Biochemist: A phenylalanine on a loop stands out in the otherwise mostly helical site on this target, a DUF4325 domain-containing protein from Clostridium intestinale.

The target's sequence is: MKIKIGFENEDGSEEIKVFESLKLKGRALRRYLEVQDVLEDAQRVGTFNTSHFDLMMEFIVECFGNKFTTDELLDGVDIEDIYLHYKTLSKEIQDKTTKKMKNISKN

The starting design, an 81-residue minibinder, is: MLELFRRLLREAREYAEKGEYRKAKELAVQNLGYFLFSDLMDRLIEIREKADEEGDEEKYARDFAEAFIEHLEKEVAEEAQ

The two are predicted to dock like this:
């Protein structure tokens, strides 16, 4: 997965940098399941707040190998893109898990 | 959550009827965390990708708001049964 993050130079110009996610292995899946549990509970009780938003950003940063910070993510992408990037990353982890299971059962 | 979805639907429709699609989109974004696990997110990803290709911010806001409203209409209608 690749994402674009805008960085503001001192002269006021914007530089867009492209980052690629790590190869997502079992550690990413375990972390995803932990994060999903928290976010599902927030949705169930109707209380989505800044701690849940921060958790989504931390997960994104971790999946990109800490090549940028949560502050850089906050400042460099549109707000809706944080949610959309989280969803896209979640689907990629699910798809890789499904492909891995199919390859095991293939033989 | 039905009461929340009814309020959001009413407010989003009011903005859309006035042609204020950017405000309807802002309302959706403020509440997007409640829809993380819904089909709405898949549609919004497609809308976002199309907006990147076309570069039309007003069309993006309208498509986003309409997807949000349509999703809420389905949710509210299902709960009324």
């Amino acid at each position: 997965m690749k994402i674009k993050i805008g960085f503001e130079n001192e002269d006021g110009s914007e530089e867009i940098k492209v980052f690629e996610s790590l190869k997502l292995k079992g550690r990413a899946l375990r972390r995803y399941l932990e994060v999903q549990d928290v976010l599902e509970d927030a949705q169930r009780v109707g209380t989505f707040n800044t701690s849940h938003f921060d958790l989504m950003m931390e997960f994104i940063v971790e999946c990109f190998g800490n090549k940028f910070t949560t502050d850089e993510l906050l400042d460099g992408v549109d707000i809706e893109d944080i949610y959309l990037h989280y969803k896209t990353l979640s689907k990629e982890i699910q798809d890789k898990t499904t492909k891995k299971m199919k390859n095991i059962s293939k033989n | 959550m039905l009461e929340l979805f009814r309020r959001l639907l009413r407010e989003a429709r009011e903005y859309a009827e006035k042609g204020e699609y950017r405000k309807a989109k802002e309302l959706a974004v403020q509440n997007l965390g409640y829809f993380l696990f819904s089909d709405l997110m898949d549609r919004l990803i497609e809308i976002r990708e199309k907006a990147d290709e076309e570069g039309d911010e007003e069309k993006y806001a309208r498509d986003f708001a309409e997807a949000f409203i349509e999703h809420l209409e389905k949710e509210v209608a299902e709960e009324a049964q």

How do the two meet?

Structural biologist: Every structure and outcome here is computed, not measured. The binder's loop residues Leu36 and Phe37 lie against target side chains including Phe48, Met56 and Leu39. Its second and third helices cover target Tyr83 and Leu84, with salt bridges around them.

Biochemist: Say whether Met1Pro/Val29Ala/Tyr34Phe in the binder raises binding.

Structural biologist: It doesn't; predicted binding is about flat, so the start remains the working design. Phe34 keeps the contacts with target Gly46 and Phe48 but lacks tyrosine's backbone hydrogen bond to Gln43. Ala29 still touches target Glu80, though not Ile79, and Pro1 makes no steady contact. Together these losses appear tolerable.

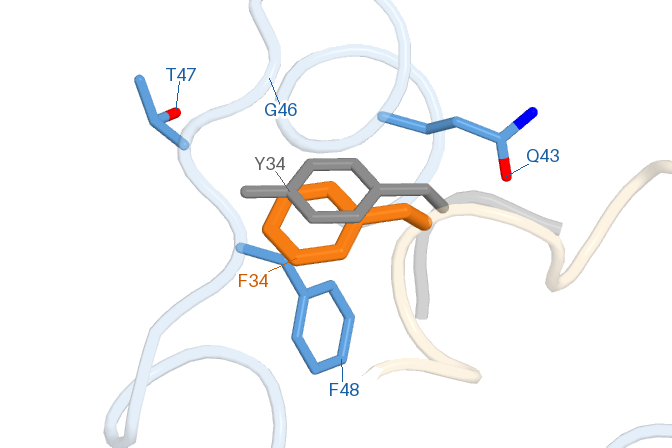
Tyr34Phe beside target Gln43, Gly46 and Phe48, with the old side chain gray, the new one orange and target residues blue. Dashes in these pictures mark polar contacts in a single prediction; the text counts only contacts that most of the models share.

Biochemist: Val29Leu/Leu32Phe/Tyr34Trp: keep or toss, binding-wise?

Structural biologist: Toss; predicted binding worsens sharply. All three enlarge side chains on the second helix. Phe32 still meets target Tyr83, but Leu29 loses target Ile79 and Trp34 loses target Phe48. The extra bulk may keep the helix from seating closely.

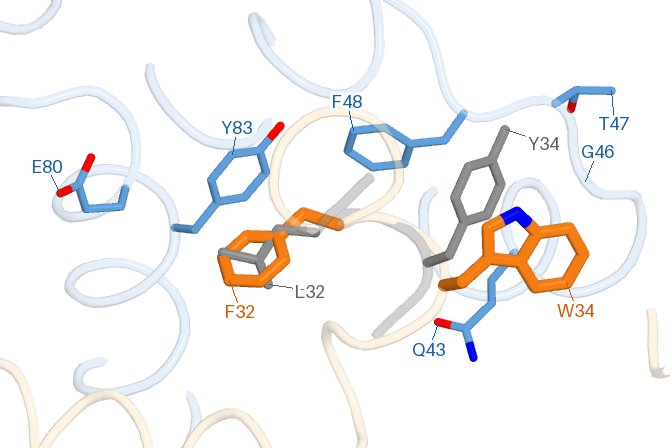
Tyr34Trp and Leu32Phe near target Gly46, Phe48 and Tyr83.

Biochemist: Is Val29Arg/Leu32Tyr/Phe37Ile better, worse or the same as the working design?

Structural biologist: Far worse, as modelled. The binder cannot be placed reliably, so its new contacts are unknown. Val29 originally lies against target Ile79, Leu32 against target Tyr83, and Phe37 across target Gln36, Leu39, Glu40 and Gln43. Any of these fits could be disturbed.

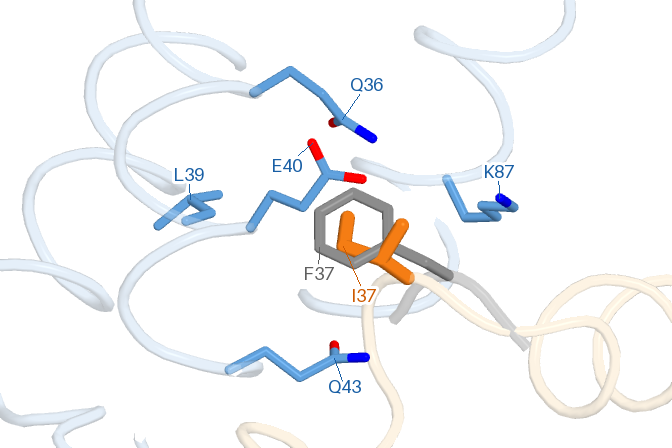
Phe37Ile near target Gln36, Leu39, Glu40 and Gln43.

Biochemist: Does Leu32Tyr/Gly33Ala/Leu36Asp raise binding?

Structural biologist: No, it greatly lowers predicted binding and leaves no dependable arrangement. Leu36 normally sits among target Phe48, Met56 and Tyr86. Burying a carboxylate there would probably be costly, although the two helix substitutions may contribute.

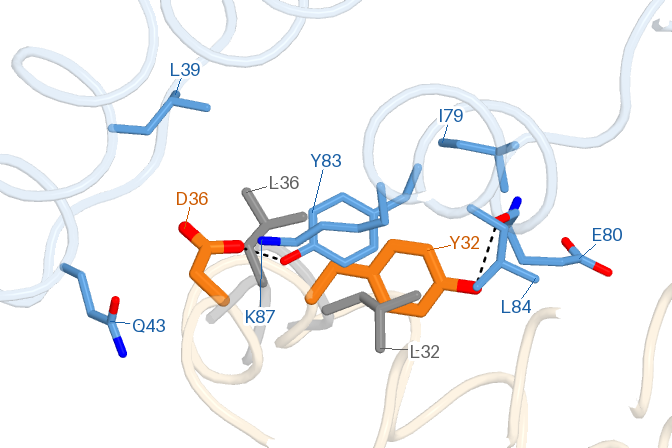
Leu36Asp and Leu32Tyr near target Leu39, Gln43 and Tyr83.

Biochemist: Keep or toss Lys25Pro/Asp42Asn/Tyr60Phe?

Structural biologist: Toss; modelled binding is much worse and the docking uncertain. The substitutions remove the charges that pair Lys25 with target Glu80 and Asp42 with target Lys91, plus the Tyr60 hydroxyl that bonds to target Glu80. Proline may also distort the second helix.

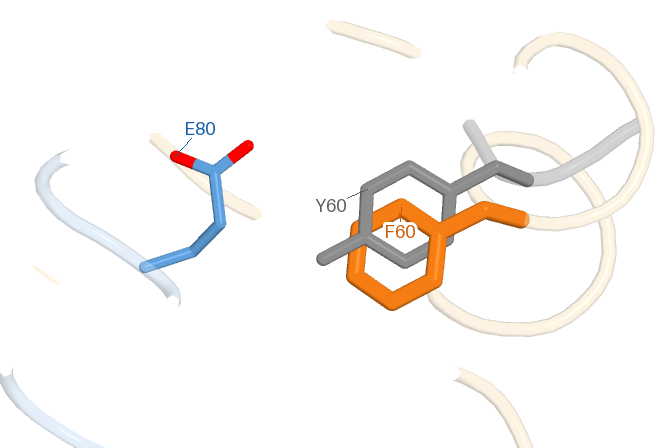
Tyr60Phe beside target Glu80.

Biochemist: Is Tyr34Phe/Phe37Asn/Ile47Val better, worse or the same?

Structural biologist: Better in the prediction, and it becomes the working design. Asn37 trades ring packing for hydrogen bonds to target Gln36 and Gln43, whose amides suit its own. Phe34 lies along target Gly46, Thr47 and Phe48, while Val47 has no steady target contact. The new bonds may help, but this round doesn't isolate them.

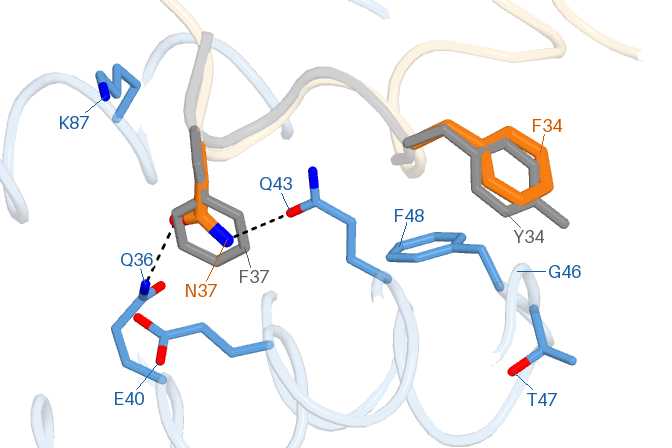
Phe37Asn and Tyr34Phe near target Gln36, Gln43 and Phe48.

Biochemist: Say whether Ile45Tyr/Arg48Met/Tyr60Asp raises binding.

Structural biologist: It doesn't; predicted binding falls steeply, with no trustworthy placement. Methionine cannot replace arginine's salt bridge to target Asp81, and Asp60 may repel target Glu80. Tyrosine could also crowd the spot where Ile45 meets target Leu84 and Lys87.

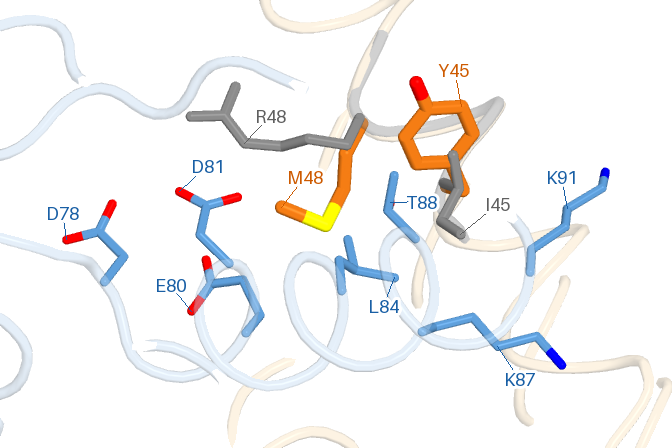
Arg48Met and Ile45Tyr near target Asp81, Leu84 and Lys87.

Biochemist: Phe34Asn/Leu36Phe/Ile45Met: keep or toss?

Structural biologist: Toss; expected binding is far weaker. Asn34 only grazes the target loop that phenylalanine covers. Phe36 keeps target Met56 but shifts from Phe48 and Tyr83 toward Leu39, Gln43 and Tyr86, while Met45 retains isoleucine's partners. Uncovering the target loop is one plausible cost.

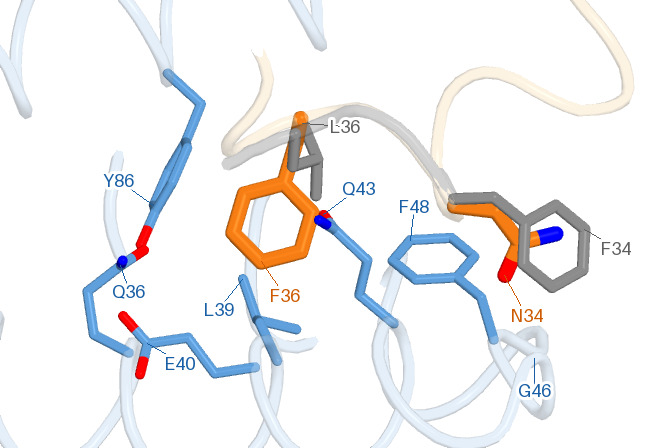
Leu36Phe and Phe34Asn near target Leu39, Gln43 and Phe48.

Biochemist: How does Leu32Phe/Phe34Trp/Ile45Leu compare with the working design?

Structural biologist: It is predicted to be far worse. Phe32 and Leu45 keep their predecessors' partners, but Trp34 loses target Thr47 and Phe48, retaining only Gly46. This echoes the second round, suggesting that Trp34, Phe32 or the pair fits poorly.

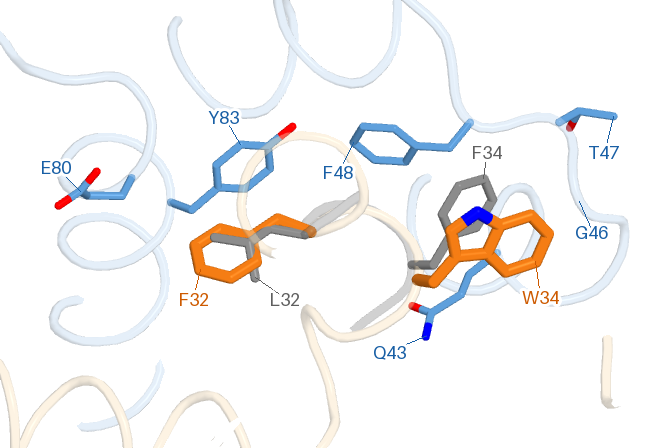
Phe34Trp and Leu32Phe near target Gly46, Phe48 and Tyr83.

Biochemist: Does Lys25Met/Leu36Ala/Ile45Ser raise binding?

Structural biologist: No, computed binding drops heavily and the binder's position is unresolved. Met25 cannot form a salt bridge with target Glu80. Alanine and serine offer much less nonpolar surface, probably leaving gaps by target Met56 and Leu84, respectively.

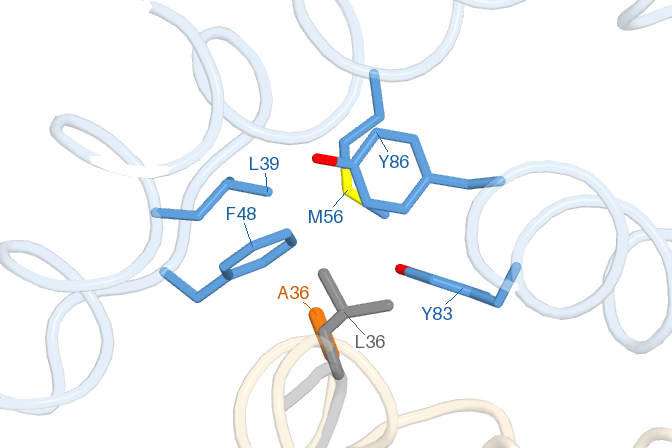
Leu36Ala near target Phe48, Met56 and Tyr83.

Biochemist: Keep or toss Leu36Gln/Ile45Ser/Tyr60Arg?

Structural biologist: Toss; predicted binding worsens greatly, without a credible complex. Leu36 and Ile45 both give way to polar residues, likely poor partners for target Met56 and Leu84. Arginine might pair with target Glu80 in tyrosine's place, but nothing shows that it does.

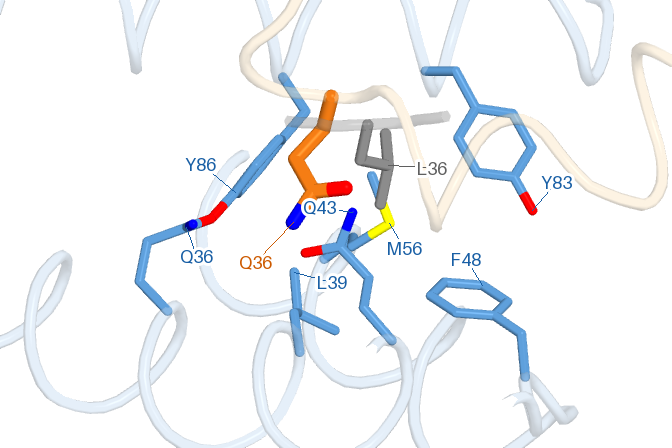
Leu36Gln near target Phe48, Met56 and Tyr86.

Biochemist: Is Leu36Phe/Asp42Glu/Leu44Asp better, worse or the same?

Structural biologist: Much worse by prediction, with no reliable contacts to read. Phe36 adds bulk near target Met56, and Glu42 lengthens the partner of target Lys91. Leu44 only brushes target Leu84, so aspartate there may instead harm the binder's own third helix.

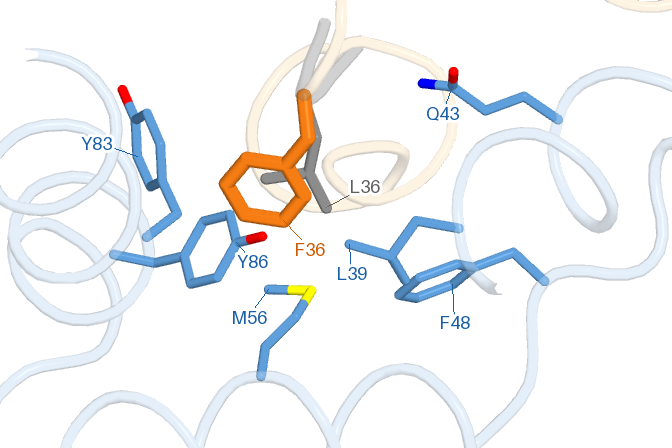
Leu36Phe near target Phe48, Met56 and Tyr83.

Biochemist: Say whether Val29Ala/Ile45Leu/Arg48Lys raises binding.

Structural biologist: It does in the model, and all three carry forward. Ala29 keeps only target Glu80, Leu45 keeps only target Leu84, and Lys48 preserves the salt bridge to target Asp81. Elsewhere, Asp42 pairs with target Lys87, Leu36 exchanges target Phe48 for Tyr86, and Tyr60 loses its hydrogen bond. The binder may settle differently, but these mixed changes don't clearly explain the gain.

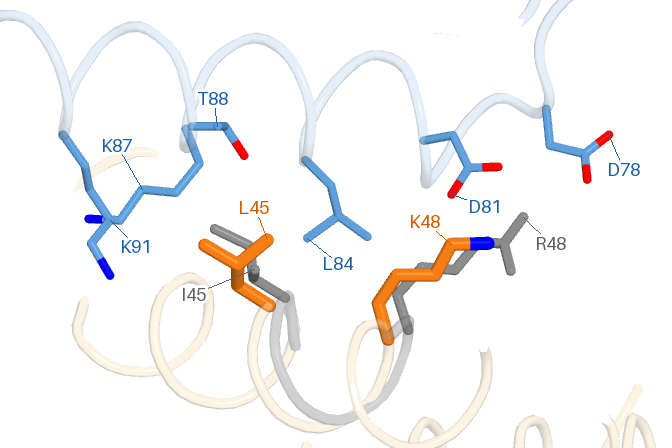
Ile45Leu and Arg48Lys near target Asp81, Leu84 and Lys87.

Biochemist: Leu36Phe/Asn37Ser/Lys48Leu: keep or toss?

Structural biologist: Toss; modelled binding is far poorer and the geometry unsettled. Leu48 has no charge to offer target Asp81, and Ser37 may be too short to span target Gln36 and Gln43. Phe36 again accompanies a large loss, though never on its own.

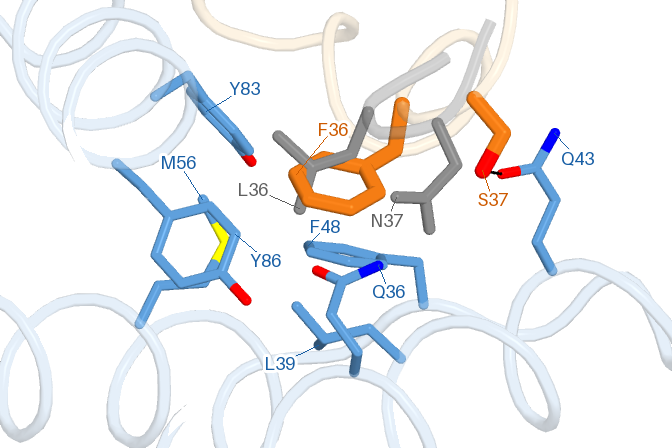
Leu36Phe and Asn37Ser near target Gln36, Gln43 and Met56.

Biochemist: Is Met1Glu/Met41Leu/Leu44Gln better, worse or the same?

Structural biologist: Far worse, as computed, with no convincing placement. Flexible Met41 spans target Tyr83, Leu84 and Lys87, which branched leucine may not manage. The other substitutions put polar groups where Met1 meets target Gly46 and Leu44 skims target Leu84, so the cause stays open.

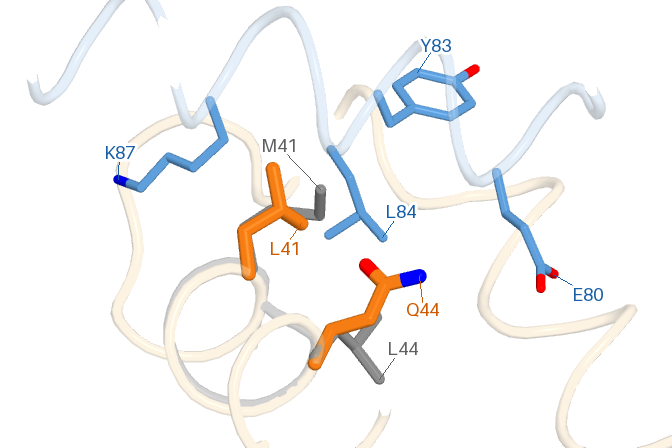
Met41Leu and Leu44Gln near target Tyr83, Leu84 and Lys87.

Biochemist: Does Asn37Tyr raise binding?

Structural biologist: It does, by prediction, and joins the working design. Where asparagine bonds to two target glutamines, Tyr37 rests across target Gln36, Leu39, Glu40, Gln43 and Tyr86, with a hydrogen bond to Tyr86 and a backbone one to Gln43. Neighboring Leu36 gains target Leu39 and its own backbone bond to Gln43. This lone substitution earns the credit, probably because tyrosine combines broad ring packing with a polar tip.

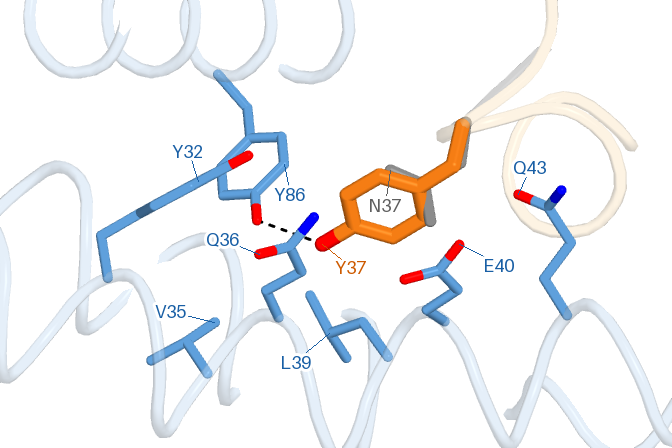
Asn37Tyr near target Gln36, Leu39, Gln43 and Tyr86.

Biochemist: Keep or toss Ser38Lys/Asp42Glu/Leu44Glu?

Structural biologist: Toss; predicted binding falls a long way, and the complex is uncertain. Ser38 and Leu44 hardly reach the target beforehand, so their contacts explain little. Glu42 might upset the salt bridge to target Lys87, or a charge at binder position 44 might destabilize the fold.

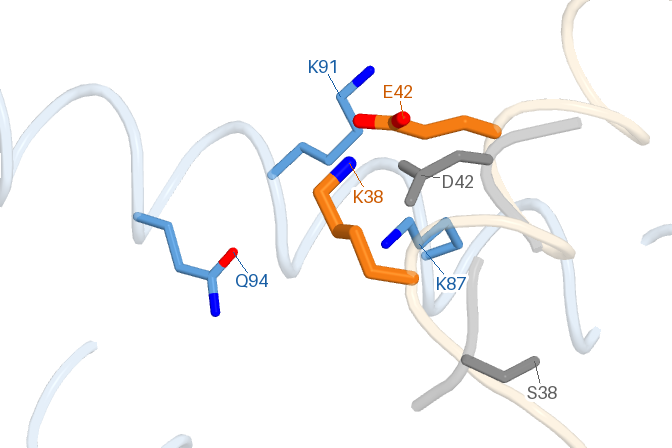
Ser38Lys and Asp42Glu, laid onto the earlier design's pose, near target Lys87, Lys91 and Gln94.

Biochemist: Is Tyr37Asn/Leu45Ile/Glu49Ala better, worse or the same?

Structural biologist: Worse in the prediction, so the working design stands. Asn37 recovers its bonds to target Gln36 and Gln43 but gives up the ring's packing, and Leu36 loses target Leu39 and Tyr86. Ile45 regains target Lys87, while Ala49 makes no steady contact. Losing tyrosine is the likeliest cause, given its effect alone.

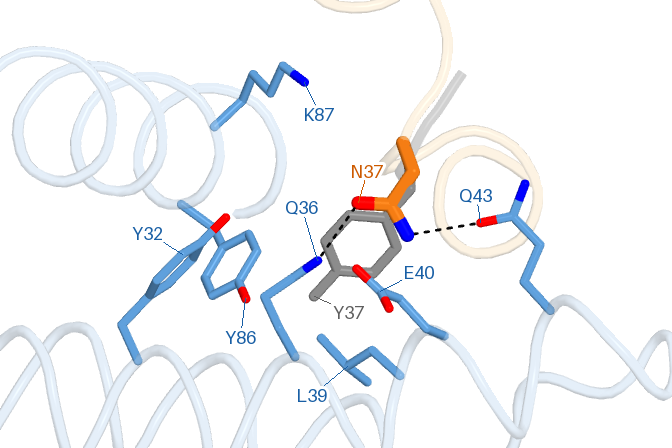
Tyr37Asn near target Gln36, Leu39, Gln43 and Tyr86.

Biochemist: Which design comes out best overall?

Structural biologist: The one carrying Val29Ala/Tyr34Phe/Phe37Tyr/Ile45Leu/Ile47Val/Arg48Lys. It is predicted to bind far better than the start, with a confidently modelled interface.

Its sequence is: MLELFRRLLREAREYAEKGEYRKAKELAAQNLGFFLYSDLMDRLLEVKEKADEEGDEEKYARDFAEAFIEHLEKEVAEEAQ

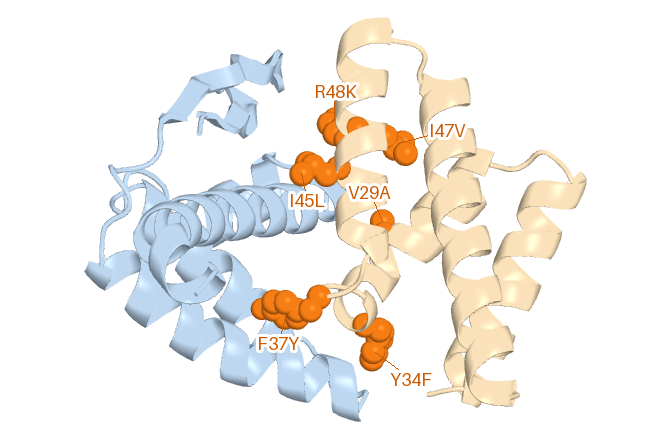
The whole final complex, with the target pale blue, the binder pale orange and side chains that differ from the start as orange spheres.

Biochemist: What does this target want from a binder?

Structural biologist: The predictions favor a binder loop with tyrosine at 37, lying along target Gln36 to Gln43 and bonding to Tyr86, and leucine at 36 against target Leu39 and Met56. They favor Phe34 against target Phe48, and medium-sized nonpolar side chains, Leu32, Met41 and Leu45, over target Tyr83 and Leu84. Around these, binder Lys25, Lys48 and Asp42 complement target Glu80, Asp81 and Lys87, and alanine suffices at binder position 29.

They disfavor binders with aromatics at 32, tryptophan or asparagine at 34, any of the tried replacements for Leu36, polar residues at 44, serine at 45, or neutralized salt bridges. Those warnings come from combined substitutions, so each is tentative; only the advantage of tyrosine over asparagine at 37 is shown in isolation.